A binder for this site on 7,8-dihydroneopterin aldolase from Alteromonadaceae has to satisfy a chemically mixed surface. Aromatic rings lie among charged side chains and loops with exposed peptide groups. Covering a ring can release ordered water, but covering a polar group carries a cost unless its hydrogen bonds are replaced.

The target sequence is: MDKIHIEGLEVFALIGVYDWEREHQQRLIVDVELCADLSMAAQTDNVDNTLNYAQIAQGIKDFAAKSQFKLIEALASHMVDWLLQSFPMLKKVRLKLSKPDILANAKNVAVEFTKEQTL

The starting design, a minibinder of 93 residues, is: SLKEELESLVVAVNKRVARARKAKVFSDDNLTMLKYYYKILKRAIKKLKKSPDAGKPDVKALIKEAEKLLKKLKKVIKDYKKRLEAQKARNHQ

The predicted pose of the binder on its target:
């Protein structure tokens, strides 16, 4: 299965349960694998036959900015659902959502969801 | 609790300070974010100082730690602002 990788995408969201977390967006990091058949794009060199990864990256940023989830599990799971619903060409999405600024003595805490297209 | 709120915020601010000190590229958005954390940290310290728990030894220690961090964050913001202005001046040549 062909893949497009978007790595280290910085997004901002309301996330967490503490009062200060509900008042101001926090930096999160998205790493996503977008699985699709890219053979036609590779053969034709035609942008119309591939995923618009710039549009997808902006969509991910906008989804996070509008969200009000408390748990990174909930945000990540709903973000994957939104990607699959919004981009029918996708066959599968693997998404890791990192909250690097919250856990003492750790570089990162993250969740990862993998879901397949059902359309 | 107000103590747990400040503890979590101290962790978040320390990580932001470390990142800001290592930064090679500076932005108005990041400067604005650092100033927000300063305001929020200052407010959280004030709330805990006014709480019934303010006299407890572990709470006093946390407040002292948070106040030290607040002073450090102020210095980091000042330095970040200087570096951002210097970057803008170079980009205008």
């Amino acid at each position: 299965m062909d893949k497009i990788h978007i790595e280290g995408l910085e997004v901002f969201a309301l996330i967490g349960v503490y009062d200060w977390e509900r008042e101001h967006q926090q930096r999160l990091i998205v790493d996503v694998e977008l699985c699709a058949d890219l053979s036609m794009a590779a053969q034709t060199d035609n942008v119309d036959n591939t995923l618009n990864y710039a549009q997808i990256a902006q969509g991910i940023k906008d989804f996070a900015a509008k969200s009000q989830f408390k748990l990174i599990e909930a945000l990540a799971s709903h973000m994957v659902d939104w990607l699959l619903q919004s981009f029918p060409m996708l066959k599968k999405v693997r998404l890791k959502l990192s909250k690097p600024d919250i856990l003492a003595n750790a570089k990162n805490v993250a969740v990862e969801f993998t879901k397949e297209q059902t359309l | 609790s107000l103590k747990e709120e400040l503890e979590s915020l101290v962790v978040a601010v320390n990580k932001r300070v470390a990142r800001a000190r290592k930064a090679k590229v500076f932005s108005d958005d990041n400067l604005t974010m650092l100033k927000y954390y300063y305001k929020i940290l200052k407010r959280a310290i004030k709330k805990l100082k006014k709480s019934p728990d303010a006299g407890k030894p572990d709470v006093k220690a946390l407040i002292k730690e948070a106040e030290k961090l607040l002073k450090k964050l102020k210095k980091v913001i000042k330095d970040y602002k200087k570096r951002l202005e210097a970057q803008k001046a170079r980009n205008h040549q």

All structures and binding effects described here are predictions, and none has been measured. The binder's first helix runs past target residues Y18 to W20 and the loop from P100 to A106, while its second helix faces the target's F12, W20, E23 and H24. Each design is made from, and compared with, the best one so far, called the parent.

The first replacement is E5I, in helix 1. The parent's glutamate lies against the target's Y18 and D19 and hydrogen bonds to the D19 backbone, despite the negative charge of that aspartate. The design is predicted to bind far worse. It has no reliable modelled position on the target, so the cause can only be inferred: isoleucine removes a possible repulsion but also gives up the hydrogen bond.

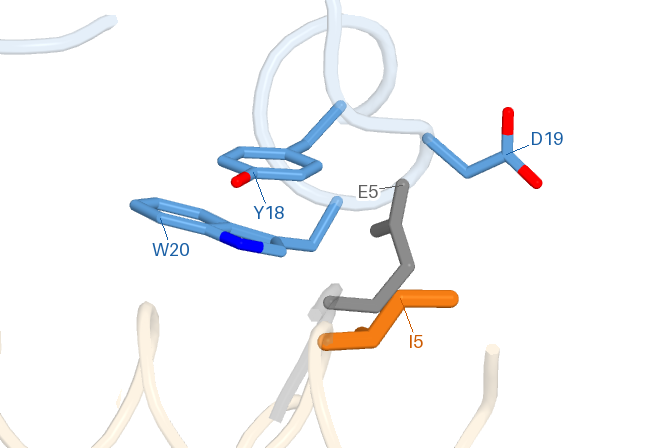
E5I is shown near target Y18, D19 and W20, with the old side chain in gray, the new one in orange and target residues in blue. Only one of the repeated predictions is pictured each time, with dashes for its possible hydrogen bonds; the discussion ignores those that don't recur across predictions.

The next design combines L9R in helix 1 with I40L in helix 2. L9 rests on the target's W20, and I40 on its H24. Computed binding goes down sharply, and the complex cannot be placed with confidence. A charge in place of a hydrophobic contact with the indole is a plausible cause, although the two replacements are not separated.

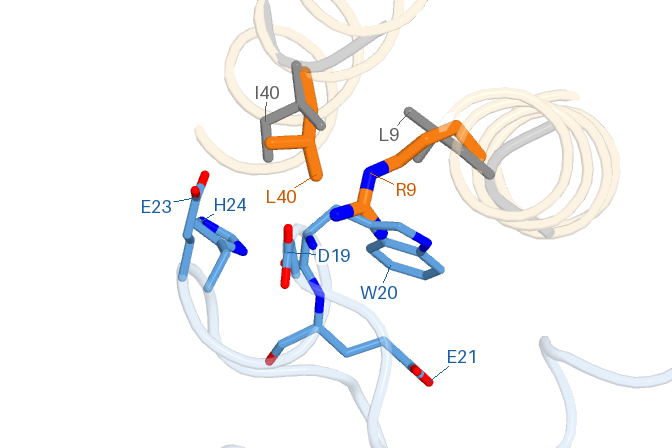
L9R and I40L are laid onto the parent's pose, beside target D19, W20, E21, E23 and H24.

Y37N exchanges a helix 2 tyrosine, also in contact with target W20, for a small amide. The design ranks about level with the parent, which is retained. N37 finds no lasting partner, and the binder adopts a different pose. Given that shift, the even result is weak evidence about what the ring contributes in the original arrangement.

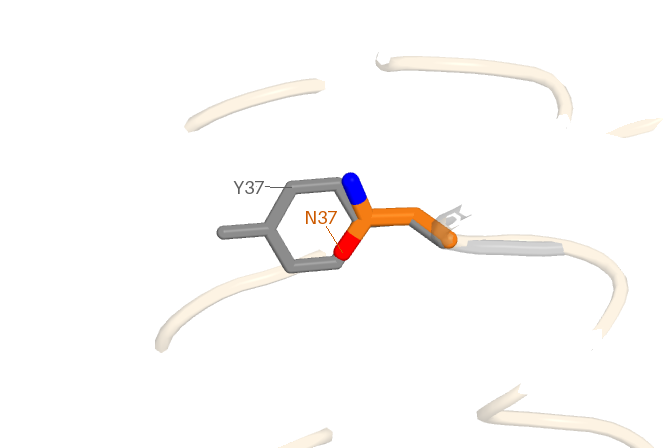
Y37N is shown with the parent laid onto the new pose and no target residue near enough to draw.

In A12P, proline takes the place of a helix 1 alanine that sits against target W20. The predicted effect is negative. No dependable binding geometry emerges. Proline lacks the amide hydrogen that a helix needs, so it probably distorts the segment that faces the tryptophan.

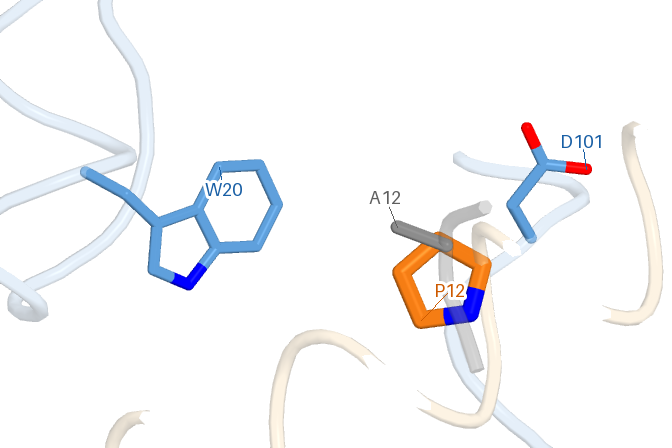
A12P appears with target W20 and D101.

Two helix 2 replacements come together in M33Y and R43N. The methionine touches target F12, and the arginine forms a salt bridge with target E23. Computed binding is essentially unchanged, and the parent stays. Y33 reaches both F12 and H24 on the target, whereas N43 holds no steady contact. Either both changes matter little, or a gain offsets a loss.

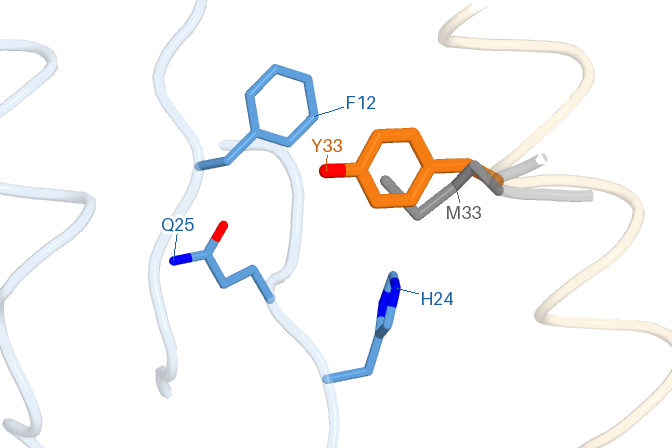
M33Y is drawn beside target F12, H24 and Q25.

R43N alone isolates the binder's salt bridge to target E23. The calculation neither favors nor disfavors it, and it is not carried forward. The asparagine again has no regular partner. The ion pair seems to add little, as is common when charged groups can be solvated just as well by water.

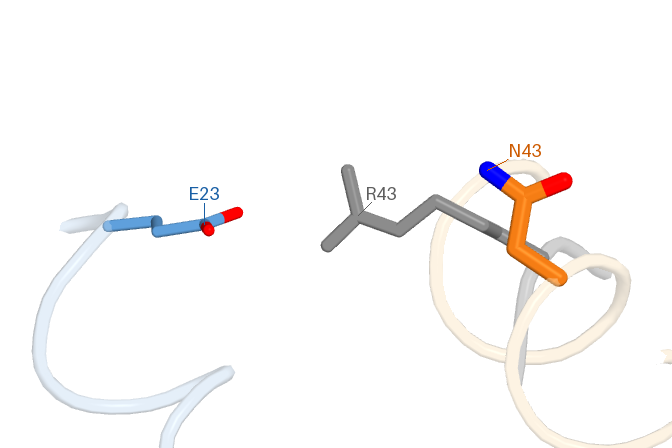
R43N is shown opposite target E23.

E4W puts a large aromatic group on helix 1, where the glutamate only grazes target Y18. The predicted effect is neutral, leaving the parent in place. The tryptophan makes equally slight contact with Y18, which suggests that this position is too peripheral for added bulk to bury much surface.

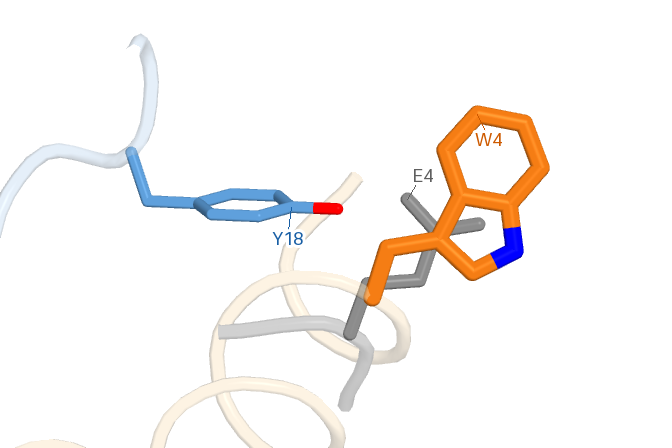
E4W is drawn with target Y18.

Another design pairs R19L with M33Y. The binder's R19, in helix 1, forms a salt bridge with target D101 while lying against the like-charged target R27, and its M33 meets target F12. The ranking hardly moves, and neither replacement is kept. L19 only brushes R27, while Y33 again covers F12 and H24. Removing the arginine takes away an attraction and a repulsion together, and these may roughly cancel.

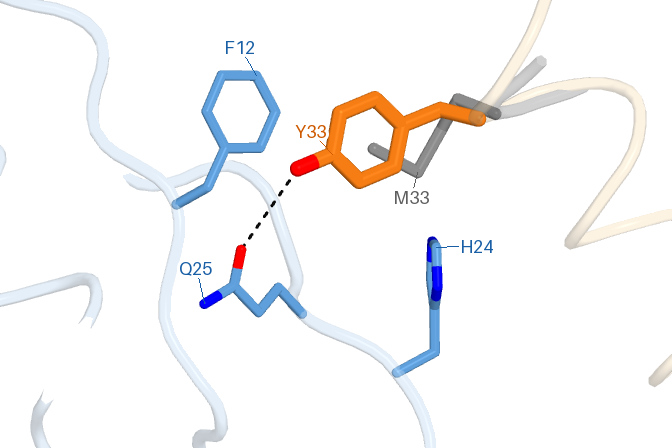
The M33Y replacement of this pair appears with target F12, H24 and Q25.

E5T and R19V alter two well-separated points on helix 1: the glutamate that bonds to the backbone of target D19, and the arginine between target D101 and R27. This design ranks lower than the parent. Its placement is too uncertain for contacts to be read. Threonine may be too short for the backbone bond, and both new residues are β-branched and less suited to a helix, but neither can be blamed alone.

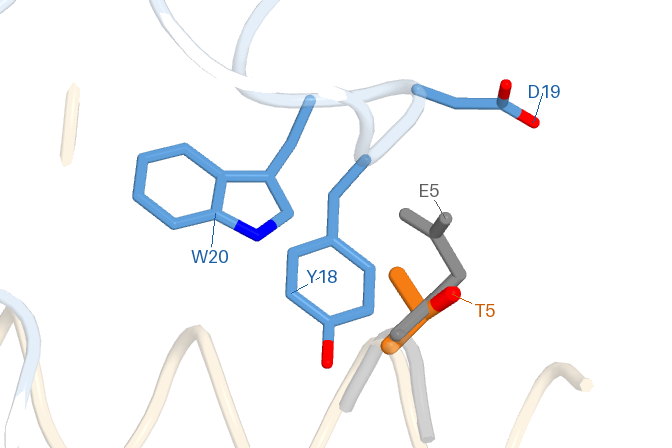
E5T is shown near target Y18, D19 and W20.

E5H offers an imidazole where the binder's carboxylate meets target Y18 and D19. It is strongly disfavored by the calculation, which yields no trustworthy pose. Histidine can form hydrogen bonds, so polarity alone appears insufficient here, and the reach or charge of glutamate probably matters.

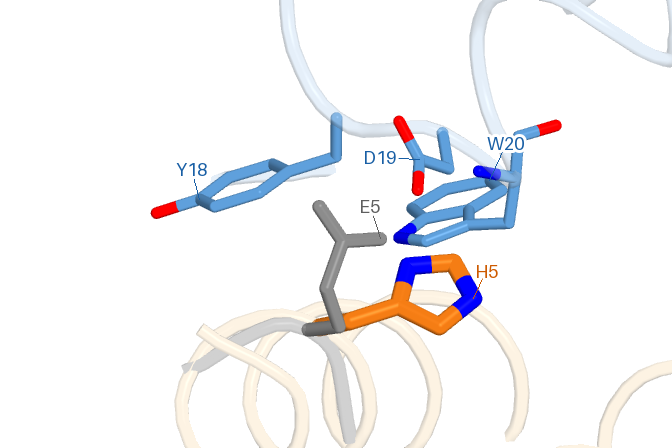
E5H is laid onto the parent's pose beside target Y18, D19 and W20.

A44F enlarges a helix 2 alanine that has no consistent contact with the target. The design is predicted to bind better and becomes the parent. The phenyl ring lies against target D19 and W20. It likely spans a gap that a methyl group cannot, extending the nonpolar enclosure that the binder's L9, A12 and Y37 form around the indole.

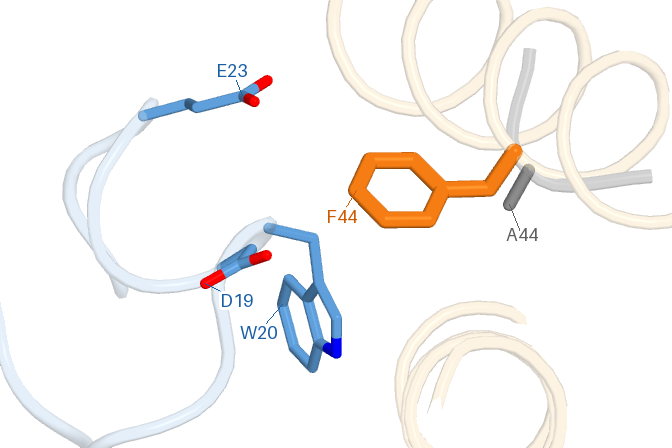
A44F appears with target D19, W20 and E23.

On this parent, E5R reverses the charge of a residue that touches target Y18 and D19 and now hydrogen bonds to the backbone of both D19 and W20. The predicted effect is large and negative, with no well-defined complex. Simple charge matching would recommend arginine beside an aspartate. The likelier requirement is an acceptor for backbone NH groups, a role that the arginine side chain cannot fill.

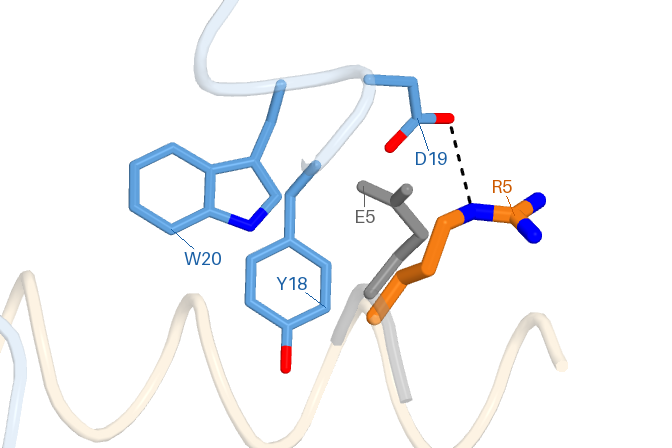
E5R is drawn beside target Y18, D19 and W20.

K15F replaces a helix 1 lysine that lies along target D101 and hydrogen bonds to the backbone of P100, L103 and A106. Computed binding goes down. The phenylalanine touches target D101, L103 and A104 but cannot donate to the loop's carbonyls, which probably explains the decline. Packing also lapses between binder V11 and target A104, binder R16 and target D101, and binder R19 and target R27.

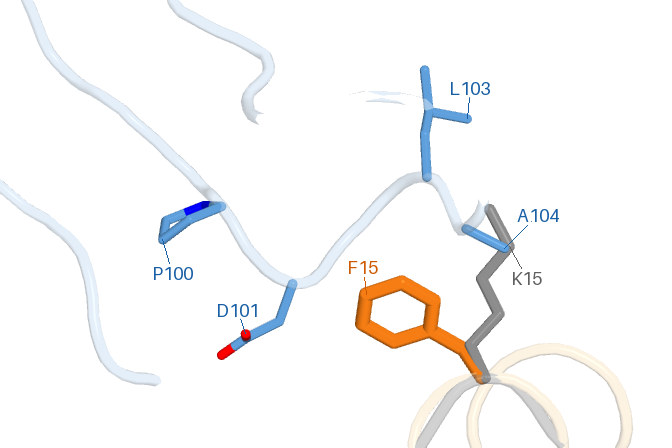
K15F is shown with the parent laid onto the new pose, near target P100, D101, L103 and A104.

Y36A trims a helix 2 tyrosine that leans on target H24. The design ranks higher, so A36 joins F44 in the parent. Alanine still contacts H24, and the contacts alone do not explain the gain. Its strong helical preference, or an easier fit without the ring, may contribute.

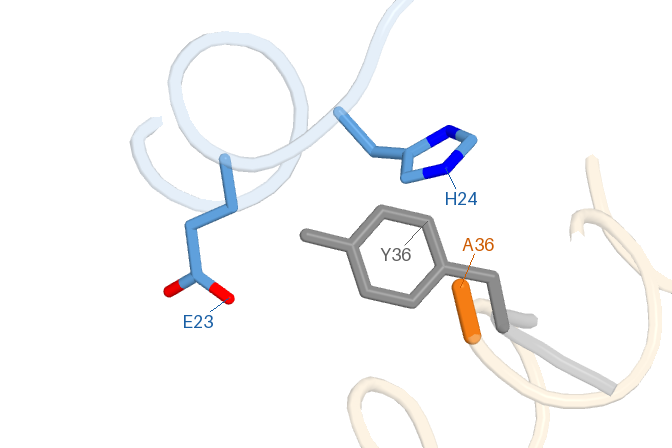
Y36A appears beside target E23 and H24.

R16N and M33L change one residue in each helix. In the current parent, R16 hydrogen bonds to the backbone of target D101, and M33 rests against target F12 and H24. The pair is favored by the calculation and is carried forward. N16 hydrogen bonds to D101, while L33 only skims the target's F12 and H24 through R27. Elsewhere, binder E5 gains contact with target W20, binder D29 meets target F12, and binder N30 hydrogen bonds to target E10. The benefit may come from a small resettling of the interface and cannot be assigned to either replacement.

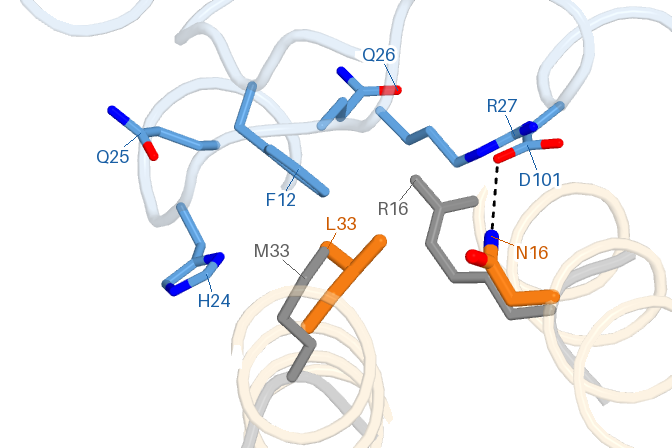
R16N and M33L are drawn with target F12, H24, Q25, Q26, R27 and D101.

K15Q and L33F act on the lysine that bonds to the target's loop backbone and on the leucine lying loosely near target F12 and H24. This design is predicted to bind much worse. Q15 keeps contact with target D101 but none of the loop hydrogen bonds. F33 settles against F12 and H24 and makes a backbone hydrogen bond to H24, and the binder's V11 and Y37 also gain contacts, yet those just acquired by its E5, D29 and N30 disappear. Loss of the ammonium group would agree with the K15F result, though L33F may share responsibility.

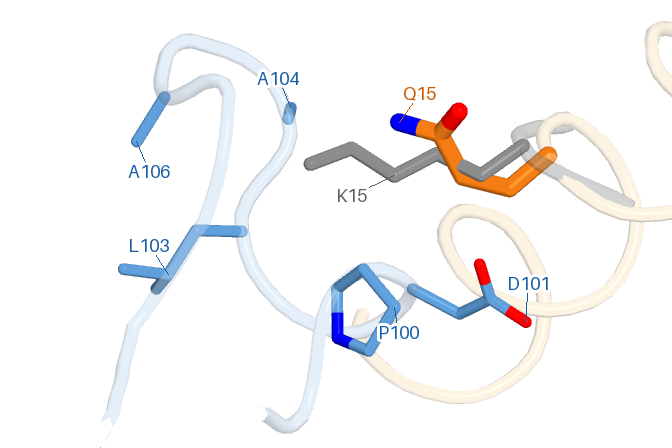
K15Q is shown with target P100, D101, L103, A104 and A106.

E5L and R19Q remove two charges from helix 1. E5 fits against target Y18, D19 and W20 and bonds to the backbone there, while R19 pairs with target D101 beside target R27. The design ranks far lower. L5 still touches Y18 and D19 but forms no hydrogen bonds, and Q19 keeps the R27 contact without the salt bridge. Binder F44 loses target D19, although binder N30 and L33 gain packing with target F12 and R27, respectively. Earlier designs point to E5L as the likelier cause, without isolating it.

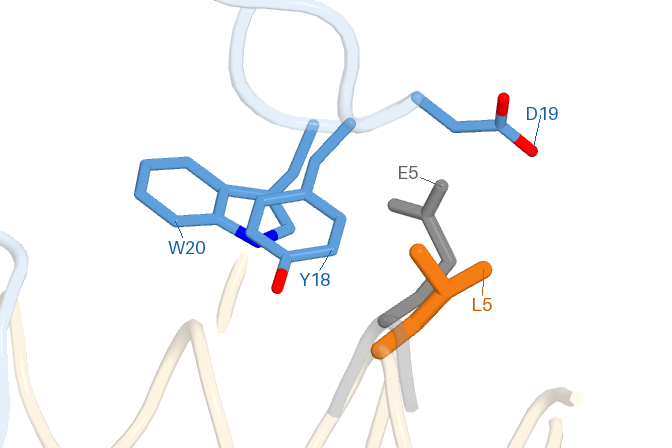
E5L appears near target Y18, D19 and W20.

The best design overall carries R16N, M33L, Y36A and A44F. It is predicted to bind far better than the starting design, and its interface is modelled with confidence. Its sequence is: SLKEELESLVVAVNKNVARARKAKVFSDDNLTLLKAYYKILKRFIKKLKKSPDAGKPDVKALIKEAEKLLKKLKKVIKDYKKRLEAQKARNHQ

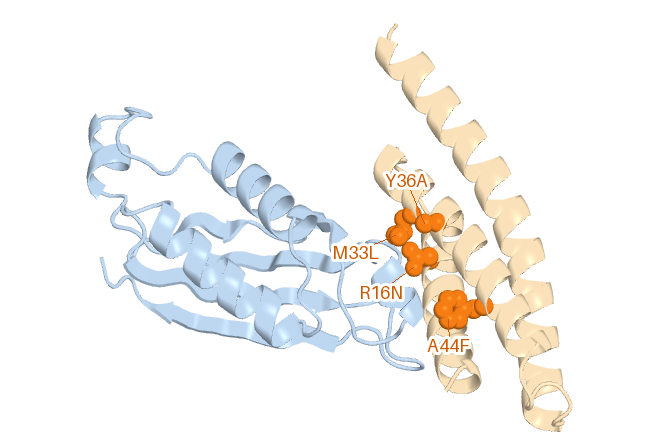
The final complex is shown with the target in pale blue, the binder in pale orange and the side chains that differ from the start as orange spheres.

The predictions favor a binder that grips the target's backbone with two charged side chains from helix 1. Position 5 calls for glutamate, bonded to the backbone of target D19 and W20 despite the nearby like charge, since every design with isoleucine, threonine, histidine, arginine or leucine there ranks lower. Position 15 calls for lysine, donating to the backbone of target P100, L103 and A106, a role that neither phenylalanine nor glutamine takes over.

Around target W20, the calculation prefers a largely nonpolar enclosure, built from binder L9, A12, Y37 and I40 and improved by phenylalanine at 44, with a hydrogen bond from S8. Alanine is preferred to tyrosine at binder position 36, opposite target H24, and asparagine at 16 with leucine at 33 is favored as a pair. Binder positions 4 and 43 appear tolerant, as may 19, and position 37 accepts asparagine with a change of pose. The changes to avoid, by these predictions, are proline within helix 1, probably a charge at position 9, and above all any exchange of the hydrogen bonds at positions 5 and 15 for hydrophobic contact or apparent charge complementarity.